# Reading a nanobody interface on a Facklamia RNase H domain

A phenylalanine sits on one strand of the RNase H type-1 domain-containing protein from Facklamia, offering its aromatic ring to an approaching binder. Here that binder is a 117-residue nanobody.

Target sequence: MLTIYMDAAFDPKTGEAGLAYVIIDGQSRQYNKYYCSKLMDNHQAEFVCLRQVLRDLLLVKSSLNQVLAIKTDSKIVADSFDKGYVKSNNYQAYLSEILQLADQFDLIFVTWLPEKKNRQADGLAKQALHRQGLVEVLS

Starting nanobody: EVQLVESGGGLVQPGRSLTLSCAASGSISSLNLMGWYRQAPGKQRELVAAINDGKIFYADSVKGRFTISRDNAKNSIYLQMNSLRPEDTALYYCARFDLDGGGIAYWGQGTQVTVSS

Modelled complex:
């Protein structure tokens, strides 16, 4: 079982976002930070973050047959993934891509948690927005 | 601490049915994923079926032949295996995953299913 905490930080003035996640596998902890731009809002940034989590995990062959427990403080992302549907046209394409990626894994759960319980991922996303430390730029 | 006990394995002919049972020592909630895995000799362990709060997953190789169910009153899950094939021969494990926790997984000892003429 892999537990993944994800978060995004969005700057509405610039359209820039920092994306981050923490992977927990027993006692092992790993994290990644990403920067991207030209996003419309904070919800889009959260969908892009989930997409990046799944893209990265597809490169790790051992993750395909594990239970993935992904935690987000975005209710729209958790609800949309659970239902396989999002009402807003602004997010439908992101969700469709996410579901196609998810289909390659045995079992994925995306569950909501309060922001107060997501502080490490939140802090890393803010660092990524300001390009603090090792941050990968998404094209 | 959760203990899982599988039962119902055995030797059967192709085309026959078996029901596997898994009893959990602790209560099963909507936040618990329960499932069946199998491991054939020389192969990796694979997911067969899983159940969470009425949501059900089946591996493609067993769809239409196997049915997972849950009885919360008995803290148990079941796997009804119909139209058994030699390829279904494996050690079958019950598993429980606590989705809200730190990723704790519990495993049973396994029950052998052998499909042979």
């Amino acid at each position: 079982m892999l537990t993944i905490y994800m978060d995004a930080a969005f700057d509405p003035k610039t359209g820039e976002a920092g994306l981050a996640y923490v992977i927990i596998d027993g006692q092992s902890r790993q994290y990644n930070k990403y920067y991207c731009s030209k996003l419309m809002d904070n919800h889009q940034a959260e969908f892009v973050c989930l997409r990046q989590v799944l893209r990265d995990l597809l490169l790790v062959k051992s993750s395909l047959n594990q239970v993935l427990a992904i935690k987000t403080d975005s209710k729209i992302v958790a609800d949309s993934f659970d239902k396989g549907y999002v009402k807003s046209n602004n997010y439908q394409a992101y969700l469709s891509e996410i579901l196609q990626l998810a289909d390659q894994f045995d079992l994925i759960f995306v569950t909501w948690l309060p922001e107060k319980k997501n502080r490490q991922a939140d802090g890393l996303a803010k660092q990524a927005l300001h390009r603090q430390g090792l941050v990968e730029v998404l094209s | 601490e959760v203990q899982l006990v599988e039962s119902g394995g055995g030797l059967v002919q192709p085309g026959r049915s078996l029901t596997l049972s898994c009893a959990a020592s602790g209560s099963i909630s909507s936040l618990n994923l329960m499932g069946w895995y199998r491991q054939a000799p020389g192969k990796q362990r694979e997911l067969v079926a899983a159940i969470n709060d009425g949501k059900i997953f089946y591996a493609d190789s067993v769809k239409g032949r196997f049915t997972i169910s849950r009885d919360n009153a008995k803290n148990s899950i079941y796997l009804q295996m119909n139209s058994l094939r030699p390829e279904d021969t494996a050690l079958y494990y019950c598993a429980r995953f606590d989705l809200d926790g730190g990723g704790i997984a519990y495993w049973g000892q396994g029950t052998q299913v052998t499909v042979s003429s």

All structures and outcomes below are computed, and none has been confirmed by experiment. Residues are numbered sequentially along each chain, without an antibody numbering scheme.

In the starting model, that ring, Phe109, meets the binder's Leu33, Asn52 and Leu99, one from each of the loops CDR1, CDR2 and CDR3. Binder Lys55 and Asp100 form salt bridges with target Asp82 and Lys71, respectively. Each variant is compared with the parent sequence, meaning the best design so far.

## 1. F97Y

Problem: How would F97Y change the binder's engagement with the target?

Solution: It greatly weakens predicted engagement. Phe97 in CDR3 rests against target Met1 and Val67, whereas the variant has no reliable bound pose. Tyrosine adds only a hydroxyl, which suggests that this nonpolar spot has little room for a polar group.

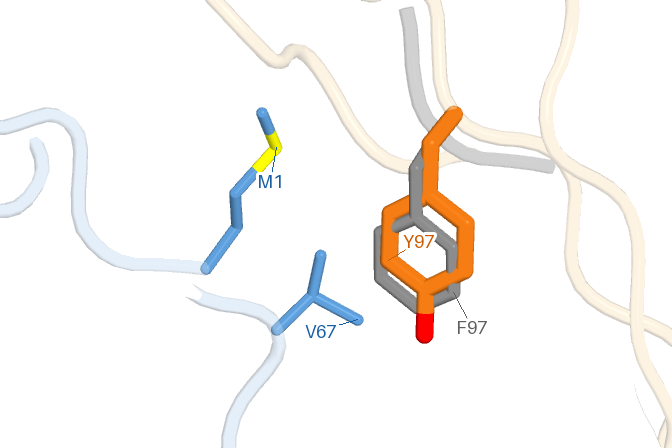
F97Y overlaid on the parent's pose, with the old side chain gray, the new one orange, and target Met1 and Val67 blue. Here and below, any dashes link polar atoms that lie close in one sampled model; the discussion ignores those that don't recur across predictions.

## 2. L33H

Problem: How does L33H alter the interaction between binder and target?

Solution: The predicted interaction is sharply diminished. Binder Leu33 nestles against target Val67 and Phe109, and with histidine the nanobody cannot be placed confidently. A rigid, polar ring may be a poor match for these greasy neighbors.

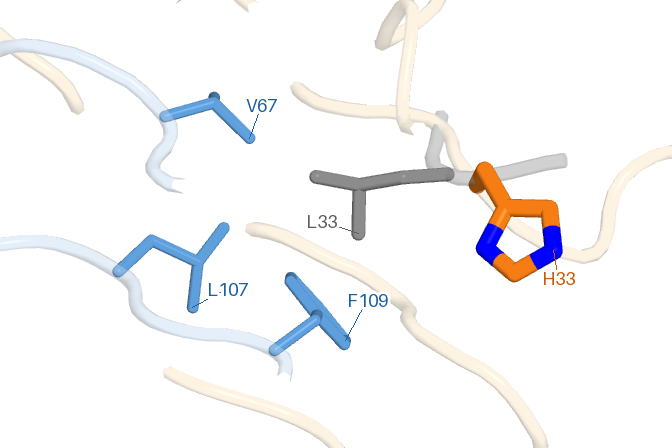
L33H overlaid on the parent's pose, beside target Val67, Leu107 and Phe109.

## 3. L33W+I104V

Problem: Is L33W+I104V likely to hurt the interaction?

Solution: Yes, it is predicted to hurt badly. Tryptophan replaces the leucine against target Val67 and Phe109, while valine shortens a CDR3 residue that only grazes target Met1. No dependable pose results. Crowding at position 33 is plausible, but neither mutation is tested alone.

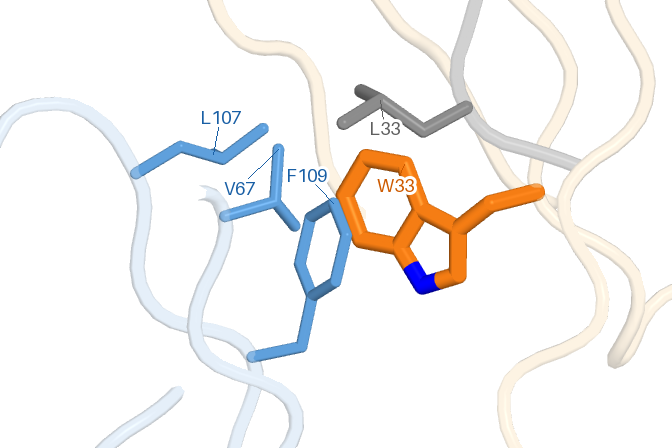
L33W with target Val67, Leu107 and Phe109.

## 4. L33W+G102S

Problem: What does L33W+G102S do to binding?

Solution: It impairs predicted binding, though less than the previous pair. Binder Gly102 only brushes target Thr3 in the parent, so disturbed Leu33 packing is again a suspect. With the variant's pose uncertain, contacts cannot explain the milder loss.

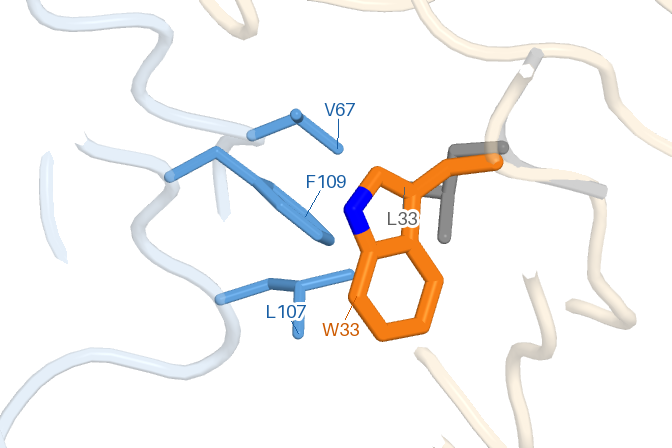
L33W overlaid on the parent's pose, near target Val67, Leu107 and Phe109.

## 5. F97Y+D98E

Problem: How would F97Y+D98E change engagement with the target?

Solution: Modelled engagement becomes much weaker. Binder Asp98 hardly reaches target Met1, and lengthening it does not restore a credible pose. F97Y already fares poorly alone, so disturbed packing against target Met1 and Val67 could account for the result.

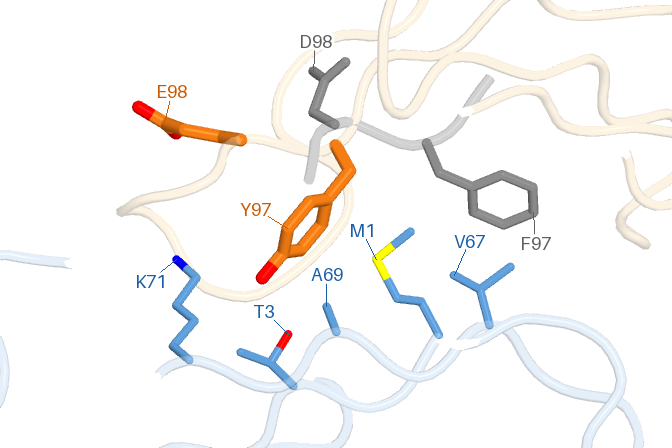
F97Y+D98E with target Met1, Thr3, Val67, Ala69 and Lys71.

## 6. F97R+I104M

Problem: How does F97R+I104M alter the interaction?

Solution: The computed interaction is greatly diminished. Arginine brings a charge where Phe97 lay against target Met1 and Val67, while methionine replaces the lightly touching Ile104. The complex has no trustworthy arrangement. Burying a charge is probably costly, although the mutations' effects cannot be separated.

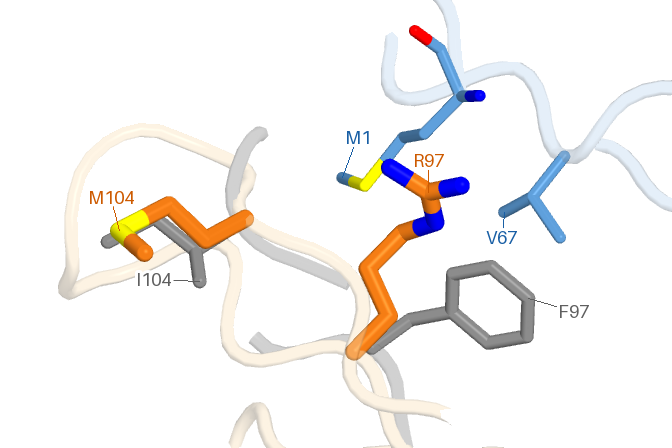
F97R+I104M overlaid on the parent's pose, beside target Met1 and Val67.

## 7. D100W

Problem: Is D100W likely to hurt the interaction?

Solution: Yes, the expected harm is large. Binder Asp100 pairs with the positive charge of target Lys71, which tryptophan cannot do, and the variant's placement is uncertain. The lost charge, the added bulk or both may be responsible.

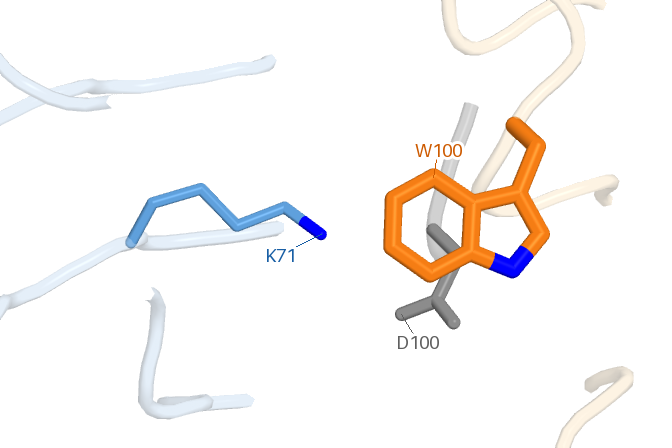
D100W overlaid on the parent's pose, beside target Lys71.

## 8. L33Y

Problem: What does L33Y do to binding?

Solution: It impairs predicted binding. Leucine's fit against target Val67 and Phe109 again gives way to an unreliable pose. Every variant with a ring at binder position 33 loses ground, suggesting that the space suits a smaller, aliphatic side chain.

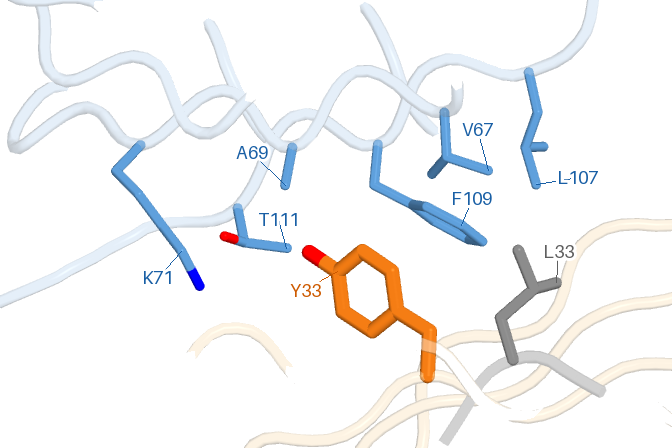
L33Y among target residues including Val67, Leu107 and Phe109.

## 9. L99V

Problem: How would L99V change engagement with the target?

Solution: It weakens predicted engagement severely. Binder Leu99 leans on target Phe109 and hydrogen bonds through its backbone to target Lys71, while the variant yields no convincing pose. Valine is shorter and branches nearer the backbone, so it may miss the ring or distort the loop.

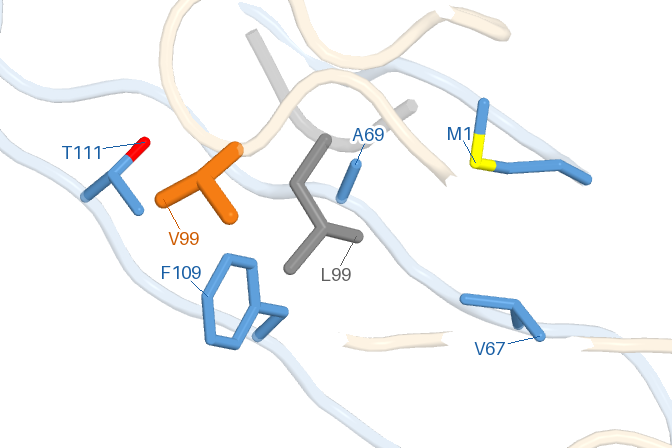
L99V among target residues including Val67, Ala69 and Phe109.

## 10. G102E

Problem: How does G102E alter the interaction?

Solution: The predicted interaction is enhanced. Glycine at this CDR3 position only skims target Thr3. Glutamate forms a salt bridge with target Arg29, hydrogen bonds to Tyr5, and lies against Tyr5 and Ile24. Its charged tip and nonpolar stem appear to suit this mixed stretch of the target's strands. G102E joins the parent sequence.

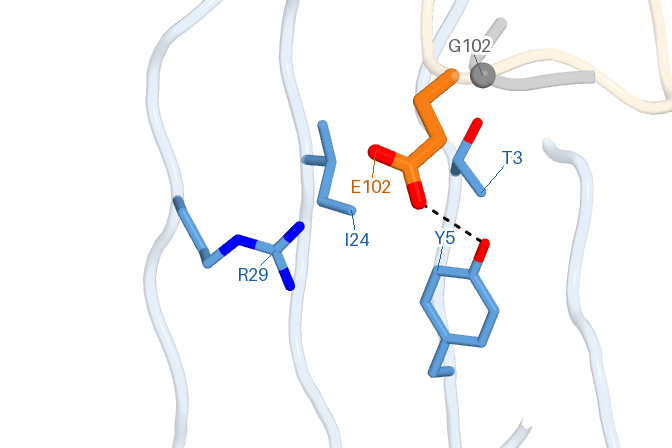
G102E with target Thr3, Tyr5, Ile24 and Arg29.

## 11. N52H

Problem: Is N52H likely to hurt the interaction?

Solution: No, it is predicted to help. In the current parent, Asn52 of CDR2 makes only glancing contact with target Phe109, whereas histidine settles against it. The imidazole ring probably offers the phenylalanine a broader surface. N52H is carried forward with G102E.

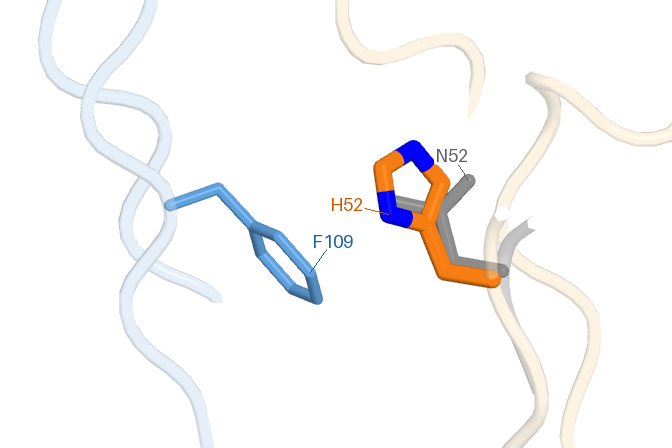
N52H beside target Phe109.

## 12. F57V+I104T

Problem: What does F57V+I104T do to binding?

Solution: It enhances predicted binding. In CDR2, Phe57 contacts target Leu107 and Phe109, and valine keeps only Leu107. Binder position 104 remains at the fringe of target Met1.

Other contacts shift too. Binder Ala50 now meets target Leu107, and the backbones of Gly101 and Glu102 hydrogen bond to target Tyr5 and Thr3, respectively. Glu102 gives up its bond and packing with Tyr5, and binder Gly103 loses its backbone bond to Thr3. The smaller side chains may let the loops reseat, but neither mutation can be credited alone. Both enter the parent sequence.

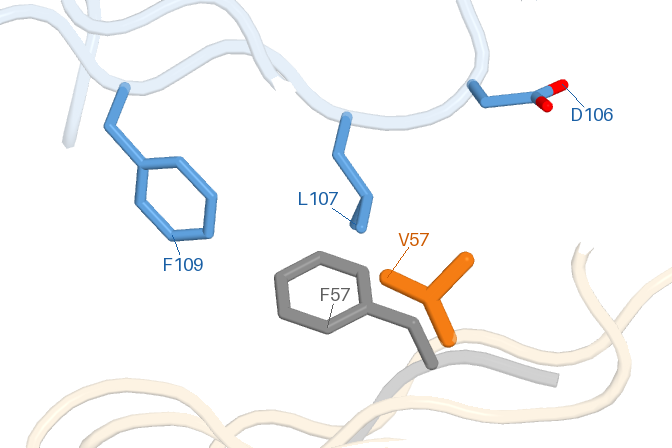
F57V with target Asp106, Leu107 and Phe109.

## 13. H52L

Problem: How would H52L change engagement with the target?

Solution: It leaves predicted engagement about the same. Leucine sits against target Phe109 just as histidine does, suggesting that this contact depends more on packing than on aromaticity. The parent sequence keeps His52.

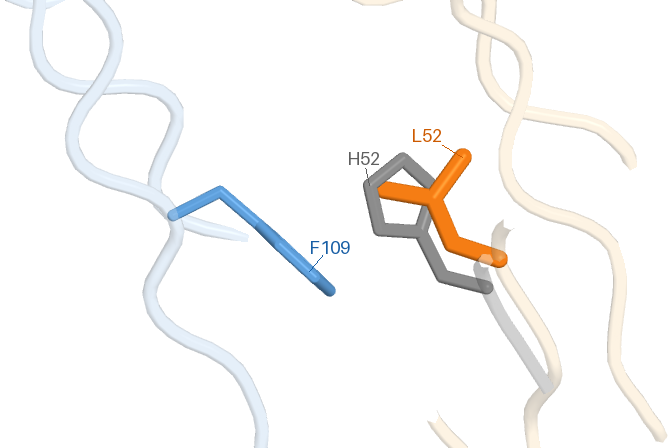
H52L beside target Phe109.

## 14. G103S

Problem: How does G103S alter the interaction?

Solution: The modelled interaction is diminished. Gly103 in CDR3 lightly touches target Met1 and Thr3. Serine hydrogen bonds to the backbones of target Met1 and Ile24, and through its own backbone to Thr3. Binder Glu102 regains packing with target Tyr5, but the backbone bonds from Gly101 to Tyr5 and from Glu102 to Thr3 disappear. The new bonds seem to displace a better loop arrangement, and Gly103 stays.

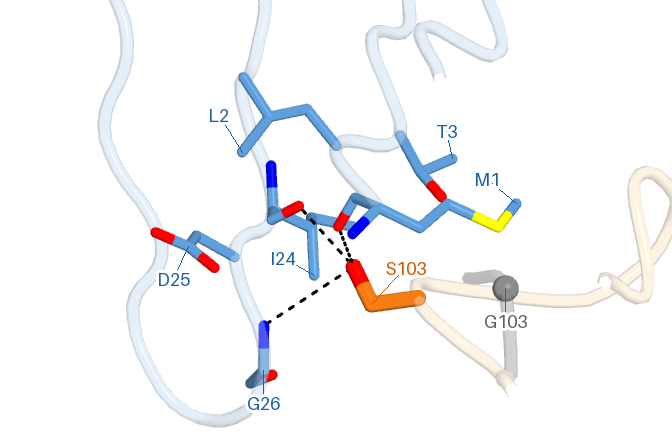
G103S among target residues including Met1, Thr3 and Ile24.

## 15. A50D+H52W

Problem: Is A50D+H52W likely to hurt the interaction?

Solution: Yes, a large loss is predicted. In the parent, CDR2's Ala50 touches target Leu107 and His52 touches Phe109, but the variant cannot be positioned reliably. A charge beside leucine, an oversized ring or both could be the cause. Neither mutation is kept.

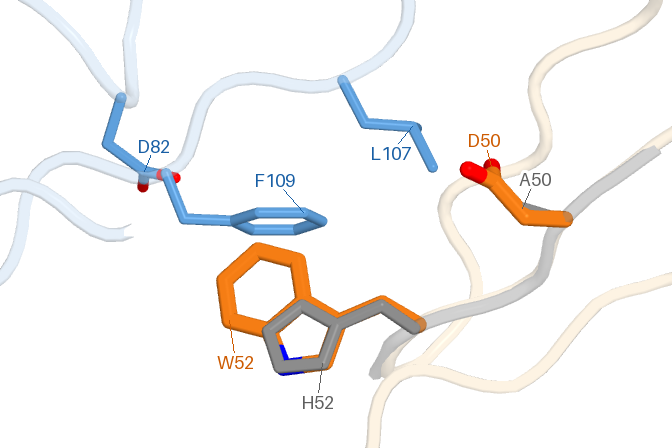
A50D+H52W overlaid on the parent's pose, with target Asp82, Leu107 and Phe109.

## What this target wants from a binder

The best design overall carries N52H+F57V+G102E+I104T. Its modelled interface is confident, and its predicted binding is far better than that of the starting nanobody.

Final sequence: EVQLVESGGGLVQPGRSLTLSCAASGSISSLNLMGWYRQAPGKQRELVAAIHDGKIVYADSVKGRFTISRDNAKNSIYLQMNSLRPEDTALYYCARFDLDGEGTAYWGQGTQVTVSS

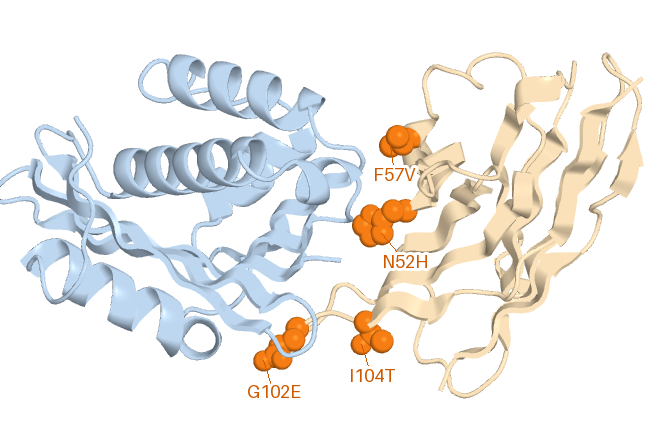
The final complex, with the target pale blue, the binder pale orange and side chains that differ from the start as orange spheres.

The predictions favor a closely fitted hydrophobic center: binder Leu33 against target Val67 and Phe109, Phe97 against Met1 and Val67, and Leu99 against Phe109. Histidine or leucine at binder position 52 also suits Phe109. Target Leu107 is covered by the binder's framework Leu47, along with Ala50 and Val57, though Val57 is tested only together with Thr104.

Around that center, they favor glutamate at binder position 102, facing target Arg29, and glycine at 103, where it appears to preserve CDR3's backbone bonds to target Thr3 and Tyr5. Binder Lys55 keeps its salt bridge with target Asp82. Aspartate is preferred to tryptophan at position 100, although its bridge to target Lys71 is not among the final contacts.

The predictions argue against rings at binder position 33, polar or charged groups at 97, valine at 99, serine at 103, and aspartate at 50 combined with tryptophan at 52.